# A nanobody interface on phosphoadenosine phosphosulfate reductase

A helical glutamate stands out at this site on bacterial phosphoadenosine phosphosulfate reductase, placing a negative charge beside a patch of aliphatic and aromatic side chains. A ranked series of nanobody (VHH) variants probes the surface around it. All structures and effects on binding described here come from computation, and none is measured in the laboratory.

Target sequence: MSDMTLEKKIEATEAILLEVATSAAPGAVQVAWTGGKDSTVVLFIWRAVMAHGGRGSVRAINLDTGCKFTEIIAFRDRLAVEWDVDLTIARPNIVLKDYPLAVDPVSCCRELKVEPLQQAIRDQAATHLLTGIRRDEHPDRAGRKEFEVRTRPDHVMVNPILEWTEMDIWAFHSRFNLPFCELYERGYRSLGCQPCTTKPGEGAEERSGRDQAKERVMETLTSLGYF

Starting nanobody: EVQLVESGGGVVQPGGSLRLSCAASGFDIRYYDMYWYRQAAGIERELIASIKYDGSTNYVDSVKGRFTISRDNSENTMYLQMNSLRAEDTGLYYCASAFPLKTMYEGGFSYWGQGTLVTVSS

A model of the two together, with the target as the first chain:
């Protein structure tokens, strides 16, 4: 797997997405699109698959916690127009003004990410959720699968770039001249919520700029319904 | 390696029939749109038939009712049944497959076979 060329990884990803397009109604498939580099690759390839079949515009869910960088929100909005994305913005039901961000990582992420995601999947009647997760991003993702059956609500989580590396992502962006958020040019390598994201040090792991307390509970968040 | 290999061409009299095959390797044709093109001498390749991943088919008017495109997913093979052949059907027949990103970014089809010759003459 790690020895595959980018071209073979692209073909494998296309095959996964073509299988989804064959088995699901086009309106029942949503891309979990964060505006980050990885999910933007998935969105781009899914657009190609949908165009290949003459199946119309693509649909995406964006989790807007209220705590995201202004730059990522601006990028999301510009690209959604440019790529004609049918975008659903999923927002938490809580009042953020006095919410104790990053105090209890599980409760914070459940209320700001998991619950809004689950509600958006229900509201959109999605049967498939396409994600941009990669196995190499975090030790807890080592056991993830390309197709994962989920509940609450019932759907299939599809991870079409699971075997891609960070280098593969950027090589793809370069090959296809894909747009990306300007923060990546400023030294960010992974973008979460603004209070919980910093620039990694030279030579550090890709996600080292993320809040480490939240990173330590990633398996718990996945079990609660997050990707 | 992705490969498409055509076979089944030959010499046939007007009114006759031929069945062309396009054997695919390196990908599963079930998920892809597949195409037959033909090329007469001195002319650019022309699309004559297509079969989409969902099984739907299209034909150009000149072959409609005479040619039938089909596929056998278990053999990973596409076919073109050609009936009521005419002299103007003479040419080199190619199968082609469109991969989404290569089609979108490079224009045209991603992979082509080498062609199989069909000659319709008395």
């Amino acid at each position: 797997m790690s020895d595959m060329t980018l071209e073979k990884k692209i073909e494998a990803t296309e095959a996964i997405l073509l299988e989804v397009a064959t088995s699901a109604a086009p309106g029942a498939v949503q891309v979990a699109w964060t505006g980050g580099k990885d999910s933007t690759v998935v969105l781009f390839i899914w657009r190609a698959v949908m165009a290949h079949g003459g199946r119309g515009s693509v649909r995406a869910i964006n989790l807007d916690t209220g705590c995201k960088f202004t730059e990522i929100i601006a990028f999301r909005d510009r690209l959604a127009v440019e790529w004609d994305v049918d975008l659903t913005i999923a927002r938490p039901n809580i009042v953020l003004k006095d919410y104790p961000l990053a105090v209890d990582p599980v409760s914070c992420c459940r209320e700001l990410k998991v619950e809004p995601l689950q509600q958006a999947i229900r509201d959109q009647a999605a049967t498939h959720l396409l994600t941009g997760i990669r196995r190499d991003e975090h030790p807890d993702r080592a056991g993830r699968k390309e197709f994962e059956v989920r509940t609450r609500p019932d759907h299939v989580m599809v991870n079409p770039i699971l075997e891609w590396t960070e280098m593969d992502i950027w090589a793809f962006h370069s090959r296809f001249n894909l747009p990306f958020c300007e923060l990546y040019e400023r030294g960010y390598r992974s973008l979460g919520c603004q209070p919980c994201t910093t620039k990694p040090g030279e030579g550090a792991e890709e996600r080292s700029g993320r809040d480490q307390a939240k990173e330590r509970v990633m398996e718990t968040l996945t079990s609660l319904g997050y990707f | 390696e992705v490969q498409l290999v055509e076979s089944g061409g030959g010499v046939v009299q007007p009114g006759g029939s031929l069945r062309l095959s396009c054997a695919a390797s390196g990908f599963d044709i079930r998920y892809y749109d597949m195409y037959w093109y033909r090329q007469a001498a001195g002319i650019e390749r022309e699309l004559i038939a297509s079969i989409k991943y969902d099984g739907s088919t299209n034909y150009v008017d000149s072959v409609k009712g005479r040619f039938t495109i089909s596929r056998d997913n278990s053999e990973n093979t596409m076919y073109l049944q050609m009936n009521s052949l005419r002299a103007e059907d003479t040419g080199l027949y190619y199968c082609a497959s469109a991969f989404p990103l290569k089609t979108m970014y490079e224009g045209g089809f991603s992979y082509w076979g080498q062609g199989t010759l069909v000659t319709v003459s008395s």

Each step is compared with the parent, meaning the best design up to that point. Residues are numbered sequentially along each chain, without an antibody numbering scheme.

## The CDR3 tip and the neighbouring loops

Step 1 introduces P100Y, which is expected to hurt binding. The parent's CDR3 proline nestles among target residues E14, L18, A48, V49 and H52. The variant cannot be placed reliably on the target, so its contacts are unknown, but a tyrosine ring is plausibly too large for this space.

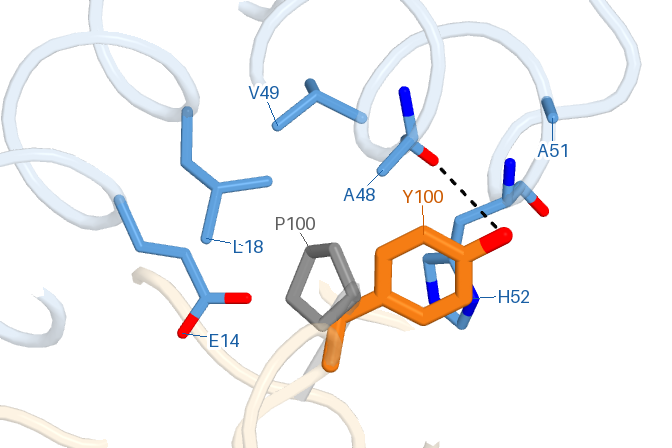
P100Y is shown with the old side chain in gray, the new one in orange, and target residues including E14, L18, A48 and H52 in blue. Only one of the repeated predictions is pictured each time, with dashes for its possible hydrogen bonds; the text goes by what most predictions agree on, which may be fewer bonds.

In step 2, Y31H/Y32I/L101V/Y105M gives a poorer predicted binder. In the parent, both CDR1 tyrosines lie against target L18, with Y31 also reaching E19 and T22. Binder L101 hydrogen-bonds through its backbone to target E14 and rests on F44, I45, A48, F172 and F176, the last of which also meets binder Y105. No dependable structure emerges for the variant. Smaller side chains may cover these surfaces less well, though no single mutation can be blamed.

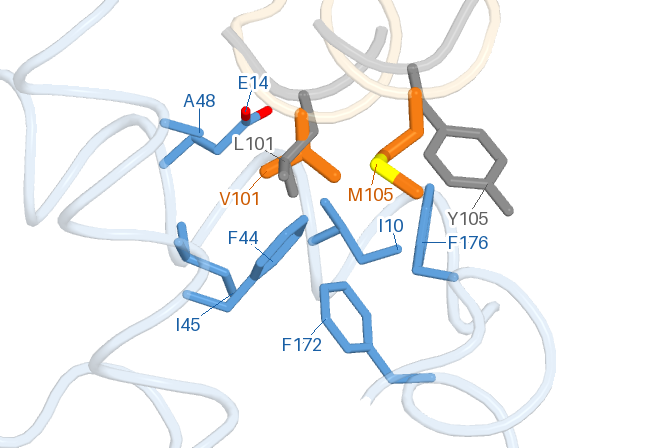
L101V and Y105M are shown with target E14, F44, I45, F172 and F176.

With D33S in step 3, predicted binding is weaker. The CDR1 aspartate lies against target H52, while the serine variant's placement is uncertain. A carboxylate can be a good partner for histidine, and the shorter, neutral serine may lack the reach or charge to replace it.

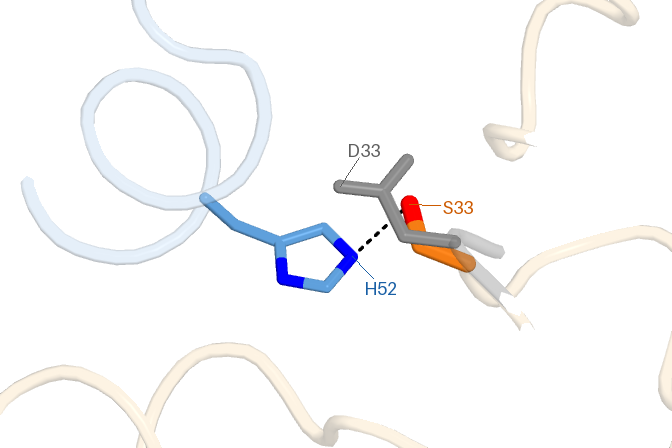
D33S is shown beside target H52.

Step 4 combines D33R/Y53F/P100G/L101A, and predicted binding is much weaker. The mutations reverse the charge next to target H52 and remove the hydroxyl of the CDR2 tyrosine, a residue that hydrogen-bonds to target R55 in the parent. They also strip from the CDR3 tip most of the carbon that meets target L18, F44, I45 and A48. Lost hydrophobic packing is a reasonable explanation, but the variant has no trustworthy model and the effects cannot be separated.

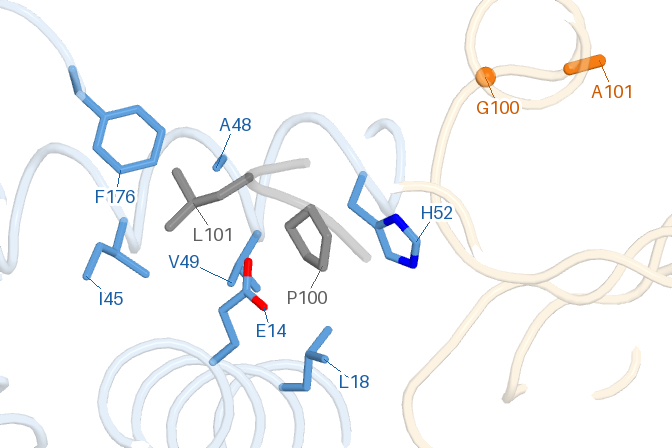
L101A and P100G, with the variant laid onto the parent's pose, are shown near target E14, L18, I45, A48 and H52.

Y32M/Y53E/P100K/Y105L, in step 5, is expected to hurt greatly. It replaces the tyrosines that touch target L18, R55 and F176, and puts a long, charged lysine where proline meets target L18, A48 and V49. Burying that charge could be costly, although the new contacts are unresolved and any of the mutations may contribute.

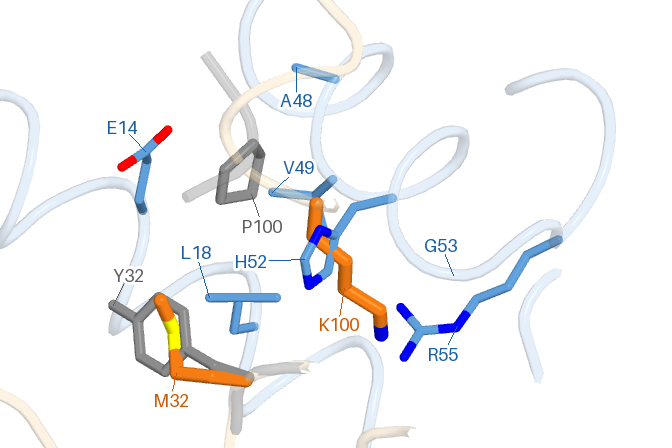
P100K and Y32M, with the variant superposed on the parent's pose, are shown near target E14, L18, V49 and H52.

## CDR1 and CDR2 around target L18 and H52

Step 6 makes D33F and yields a poorer predicted binder. A bulky nonpolar ring replaces the aspartate beside target H52, and the complex is not modelled with confidence. Since serine also falls short here, the position seems to prefer something particular to aspartate, perhaps its charge.

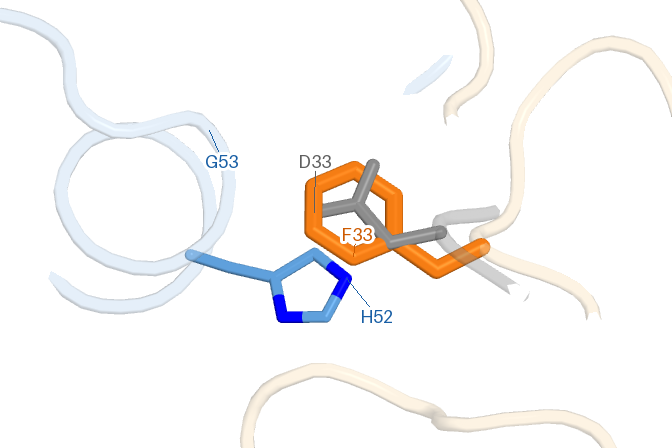
D33F is shown with target H52 and G53.

Y53R follows in step 7 and weakens predicted binding. The parent's tyrosine leans on target G53 and R55 and hydrogen-bonds to the latter. Arginine gives up the ring and may bring like charges together, though the variant's geometry is too uncertain to confirm this.

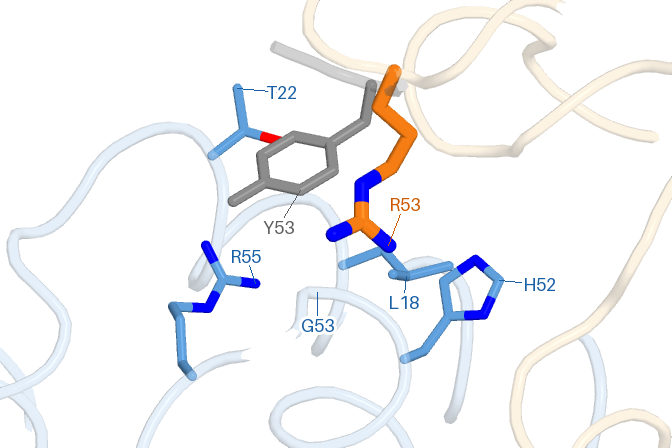
Y53R is shown with target L18, T22, H52, G53 and R55.

Step 8 makes Y32V and yields a better predicted binder, which becomes the parent. The CDR1 tyrosine touches target L18, whereas valine makes no lasting contact with the target. Meanwhile binder Y53 loses its packing and hydrogen bond with target R55 and settles against H52. The smaller residue may let the loops seat differently, but its own contacts do not explain the gain.

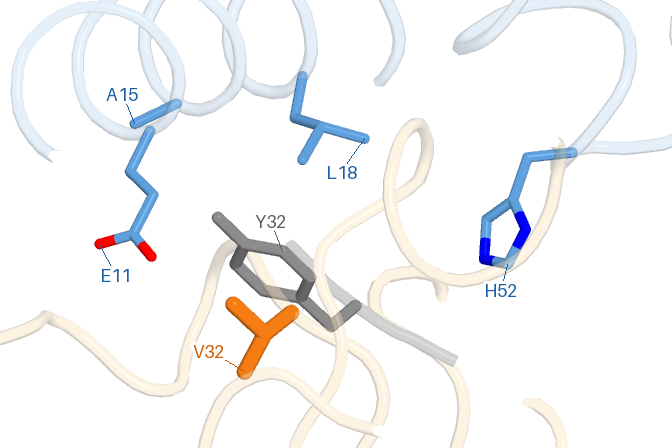
Y32V is shown with target E11, A15, L18 and H52.

## CDR3 around target E14

In step 9, P100Y is applied to the V32 parent, and predicted binding is far weaker. Proline here sits against target L18, V49 and H52, and the tyrosine variant again has no reliable placement. A loss in both backgrounds supports the inference that this space cannot take a large ring.

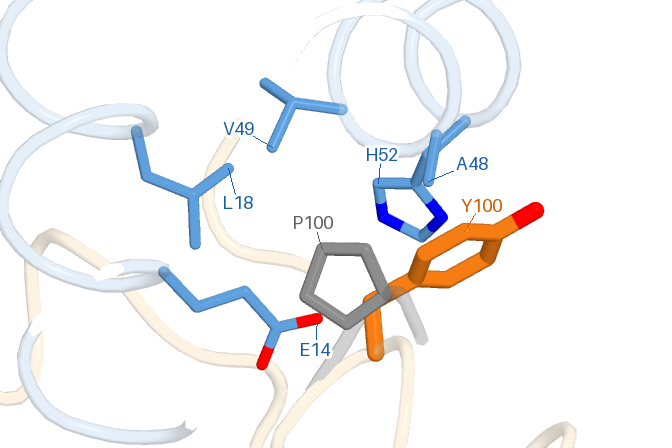
P100Y is shown among target E14, L18, A48, V49 and H52.

F99S, in step 10, is expected to hurt. The CDR3 phenylalanine lies across target E11 and E14. Serine trades that packing for a hydrogen bond to E14, and binder Y111 also stops packing against target E11. The new bond apparently does not repay the lost surface.

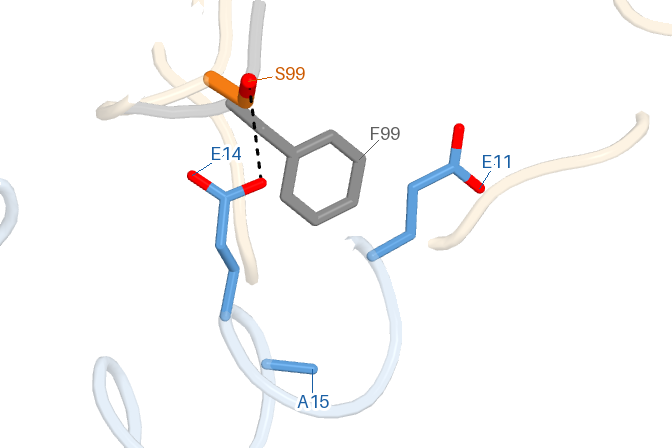
F99S is shown with target E11, E14 and A15.

Step 11 places F99T at the same position, giving a poorer predicted binder. Threonine likewise hydrogen-bonds to target E14 in place of the ring's packing, and binder L101 loses touch with target I45. In this parent, a small hydroxyl side chain seems an inadequate substitute for phenylalanine.

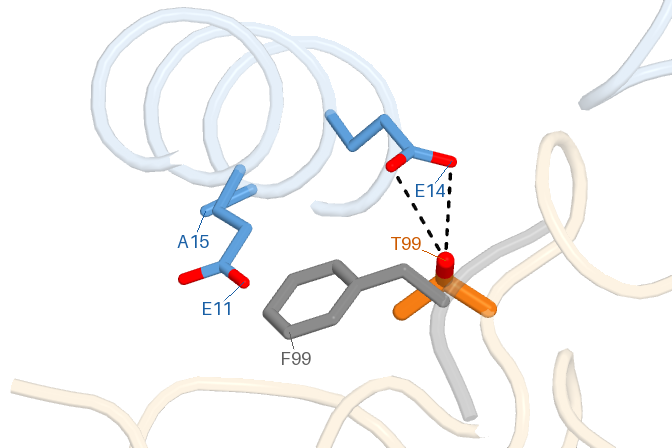
F99T is shown beside target E11, E14 and A15.

With P100V in step 12, predicted binding is much stronger, and the mutation is carried forward alongside V32. Valine keeps proline's contact with target H52, exchanges L18 and V49 for A48, and forms a hydrogen bond from its backbone to target E14. Elsewhere, the backbone of binder G26 gains a hydrogen bond to target K8, while binder L101 loses contact with target F44.

Proline has no backbone NH, so replacing it supplies a donor for the glutamate. Tyrosine has that donor too, yet is predicted to hurt. Valine's advantage therefore probably lies in combining the NH with a nonpolar side chain compact enough to fit.

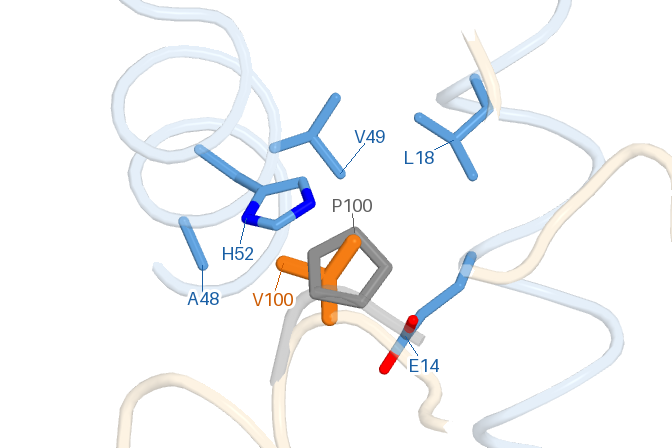
P100V is shown among target E14, L18, A48, V49 and H52.

## The acidic helix and the adjoining patch

Step 13 applies V32Y, which is expected to hurt substantially. Where valine has no persistent contact, tyrosine now rests on target E11 and hydrogen-bonds to it. Binder K52 gains packing against target H52, and binder F99 against target E7 and I10, but the bond from binder G26 to target K8 disappears. These changes do not readily account for so large a loss, and they show that added contacts need not improve a design.

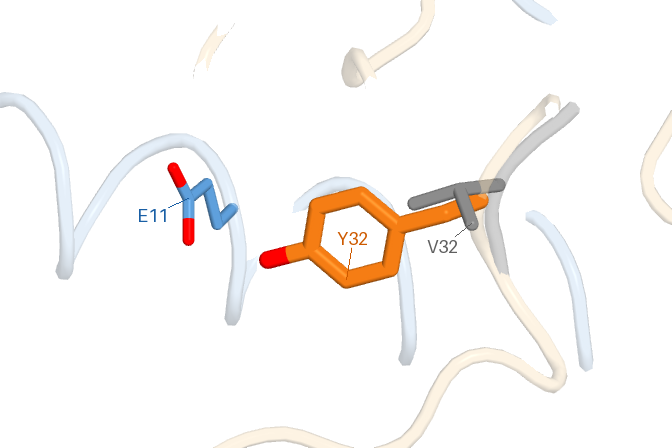
V32Y is shown beside target E11.

In step 14, V32Y/K52T/F99T/S110N gives a better predicted binder, and all four mutations pass into the parent. Binder Y32 again engages target E11, while T99 both touches and hydrogen-bonds to target E14. Binder N110 forms a hydrogen bond to target E7, where serine has no stable partner. In CDR2, T52 only grazes target H52, giving up the lysine's bond to that residue's backbone.

The hydrophobic contacts shift as well: binder V100 reaches target L18, binder L101 regains target F44, and binder Y105 takes over from M104 against target A48. The bond from binder G26 to target K8 is lost. V32Y alone weakens predicted binding in the same parent, as F99T does in an earlier one, so the gain appears to depend on context. Neither K52T nor S110N is tested alone, and the credit stays with the combination.

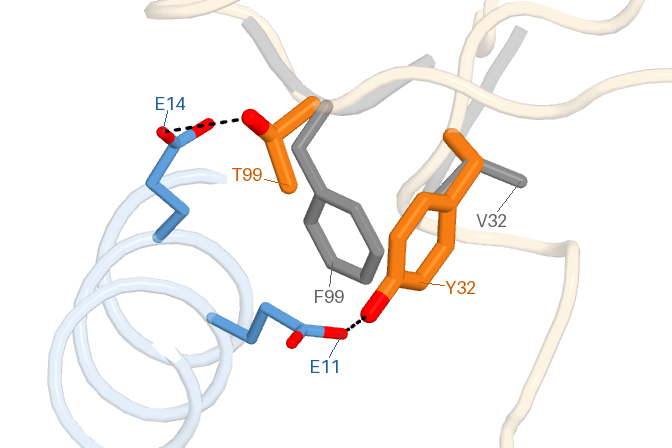
F99T and V32Y are shown with target E11 and E14.

Step 15 introduces T52P/V100N/L101H/E106Y, and predicted binding is far weaker. In the parent, V100 and L101 cover nonpolar target residues including L18, F44, I45 and F172, and binder E106 forms a salt bridge with target R175. The variant makes the CDR3 tip polar, removes that negative charge and puts a rigid proline into CDR2. Each change could be costly, but no credible bound structure is available and none is isolated.

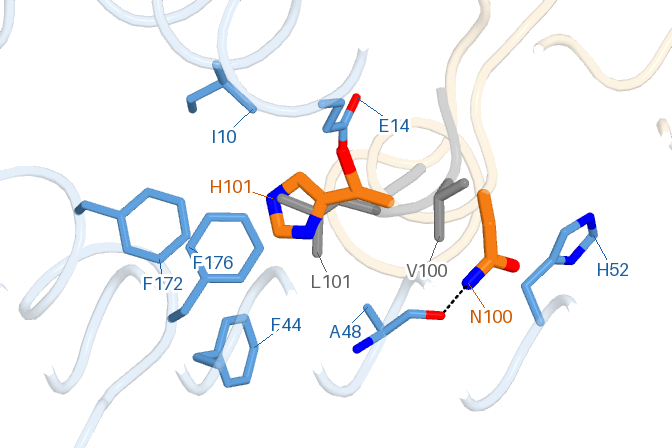
L101H and V100N are shown with target E14, F44, A48, H52, F172 and F176.

Y31R/Y32V/D33P/T52E, in step 16, makes a much poorer predicted binder, leaving the parent unchanged. Binder R31 keeps the contact with target A15 and forms a salt bridge with E19, but lacks the tyrosine's packing against L18 and E19. Binder V32 gives up target E11 and only brushes L18. Binder P33 loses the aspartate's hydrogen bond to target H52, although binder E52 makes one instead.

The salt bridge from binder R30 to target E19 also goes, and target E14 loses its hydrogen bond with binder T99 and its packing with binder L101. The new polar contacts thus seem merely to replace existing ones while the surrounding fit loosens.

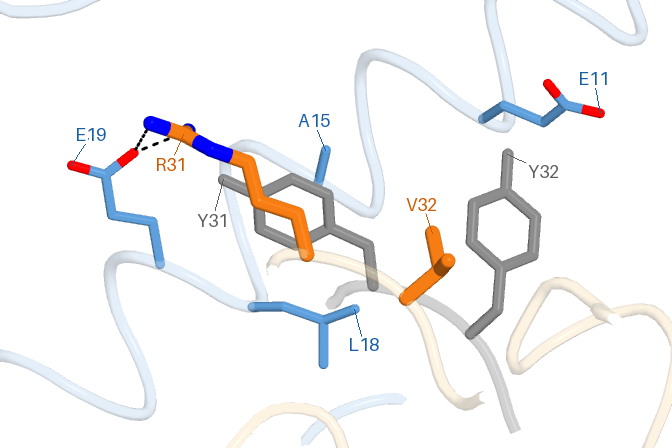
Y31R and Y32V are shown with target E11, A15, L18 and E19.

## The interface as a whole

The best design is that of step 14, with far stronger predicted binding than the start and a confidently modelled interface. It differs from the start by K52T/F99T/P100V/S110N, position 32 having returned to tyrosine.

Final nanobody: EVQLVESGGGVVQPGGSLRLSCAASGFDIRYYDMYWYRQAAGIERELIASITYDGSTNYVDSVKGRFTISRDNSENTMYLQMNSLRAEDTGLYYCASATVLKTMYEGGFNYWGQGTLVTVSS

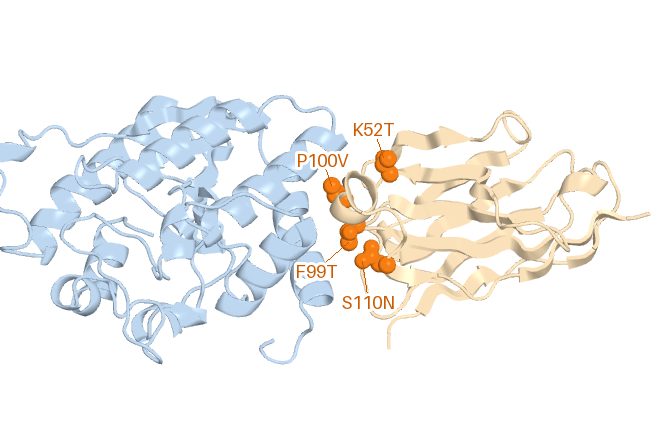
The whole final complex is shown with the target in pale blue, the binder in pale orange, and side chains that differ from the start as orange spheres.

The predictions favor a CDR3 tip that offers backbone hydrogen bonds to target E14 and nonpolar side chains to the patch beside it. The clearest evidence is for a compact valine at binder position 100, against target L18, A48 and H52. Binder L101 and Y105 cover the region around target F44 and F176, although they are varied only in combinations.

Around this core, the favored design sets binder D33 and the aromatic Y53 against target H52, and binder Y31 across target A15, L18 and E19. Polar partners line the acidic helix: binder K102 and N110 meet target E7, binder Y32 and Y111 meet target E11, and binder R30 meets target E19. Binder E106 pairs with target R175. Positions 32 and 99 depend on their setting, with valine and phenylalanine preferred in single comparisons, and tyrosine and threonine favored only together with T52 and N110.

The predictions argue against a large ring at binder position 100, arginine at 53, and serine or phenylalanine at 33. Less directly, they also disfavor a shrunken, polar or charged tip at positions 100 and 101.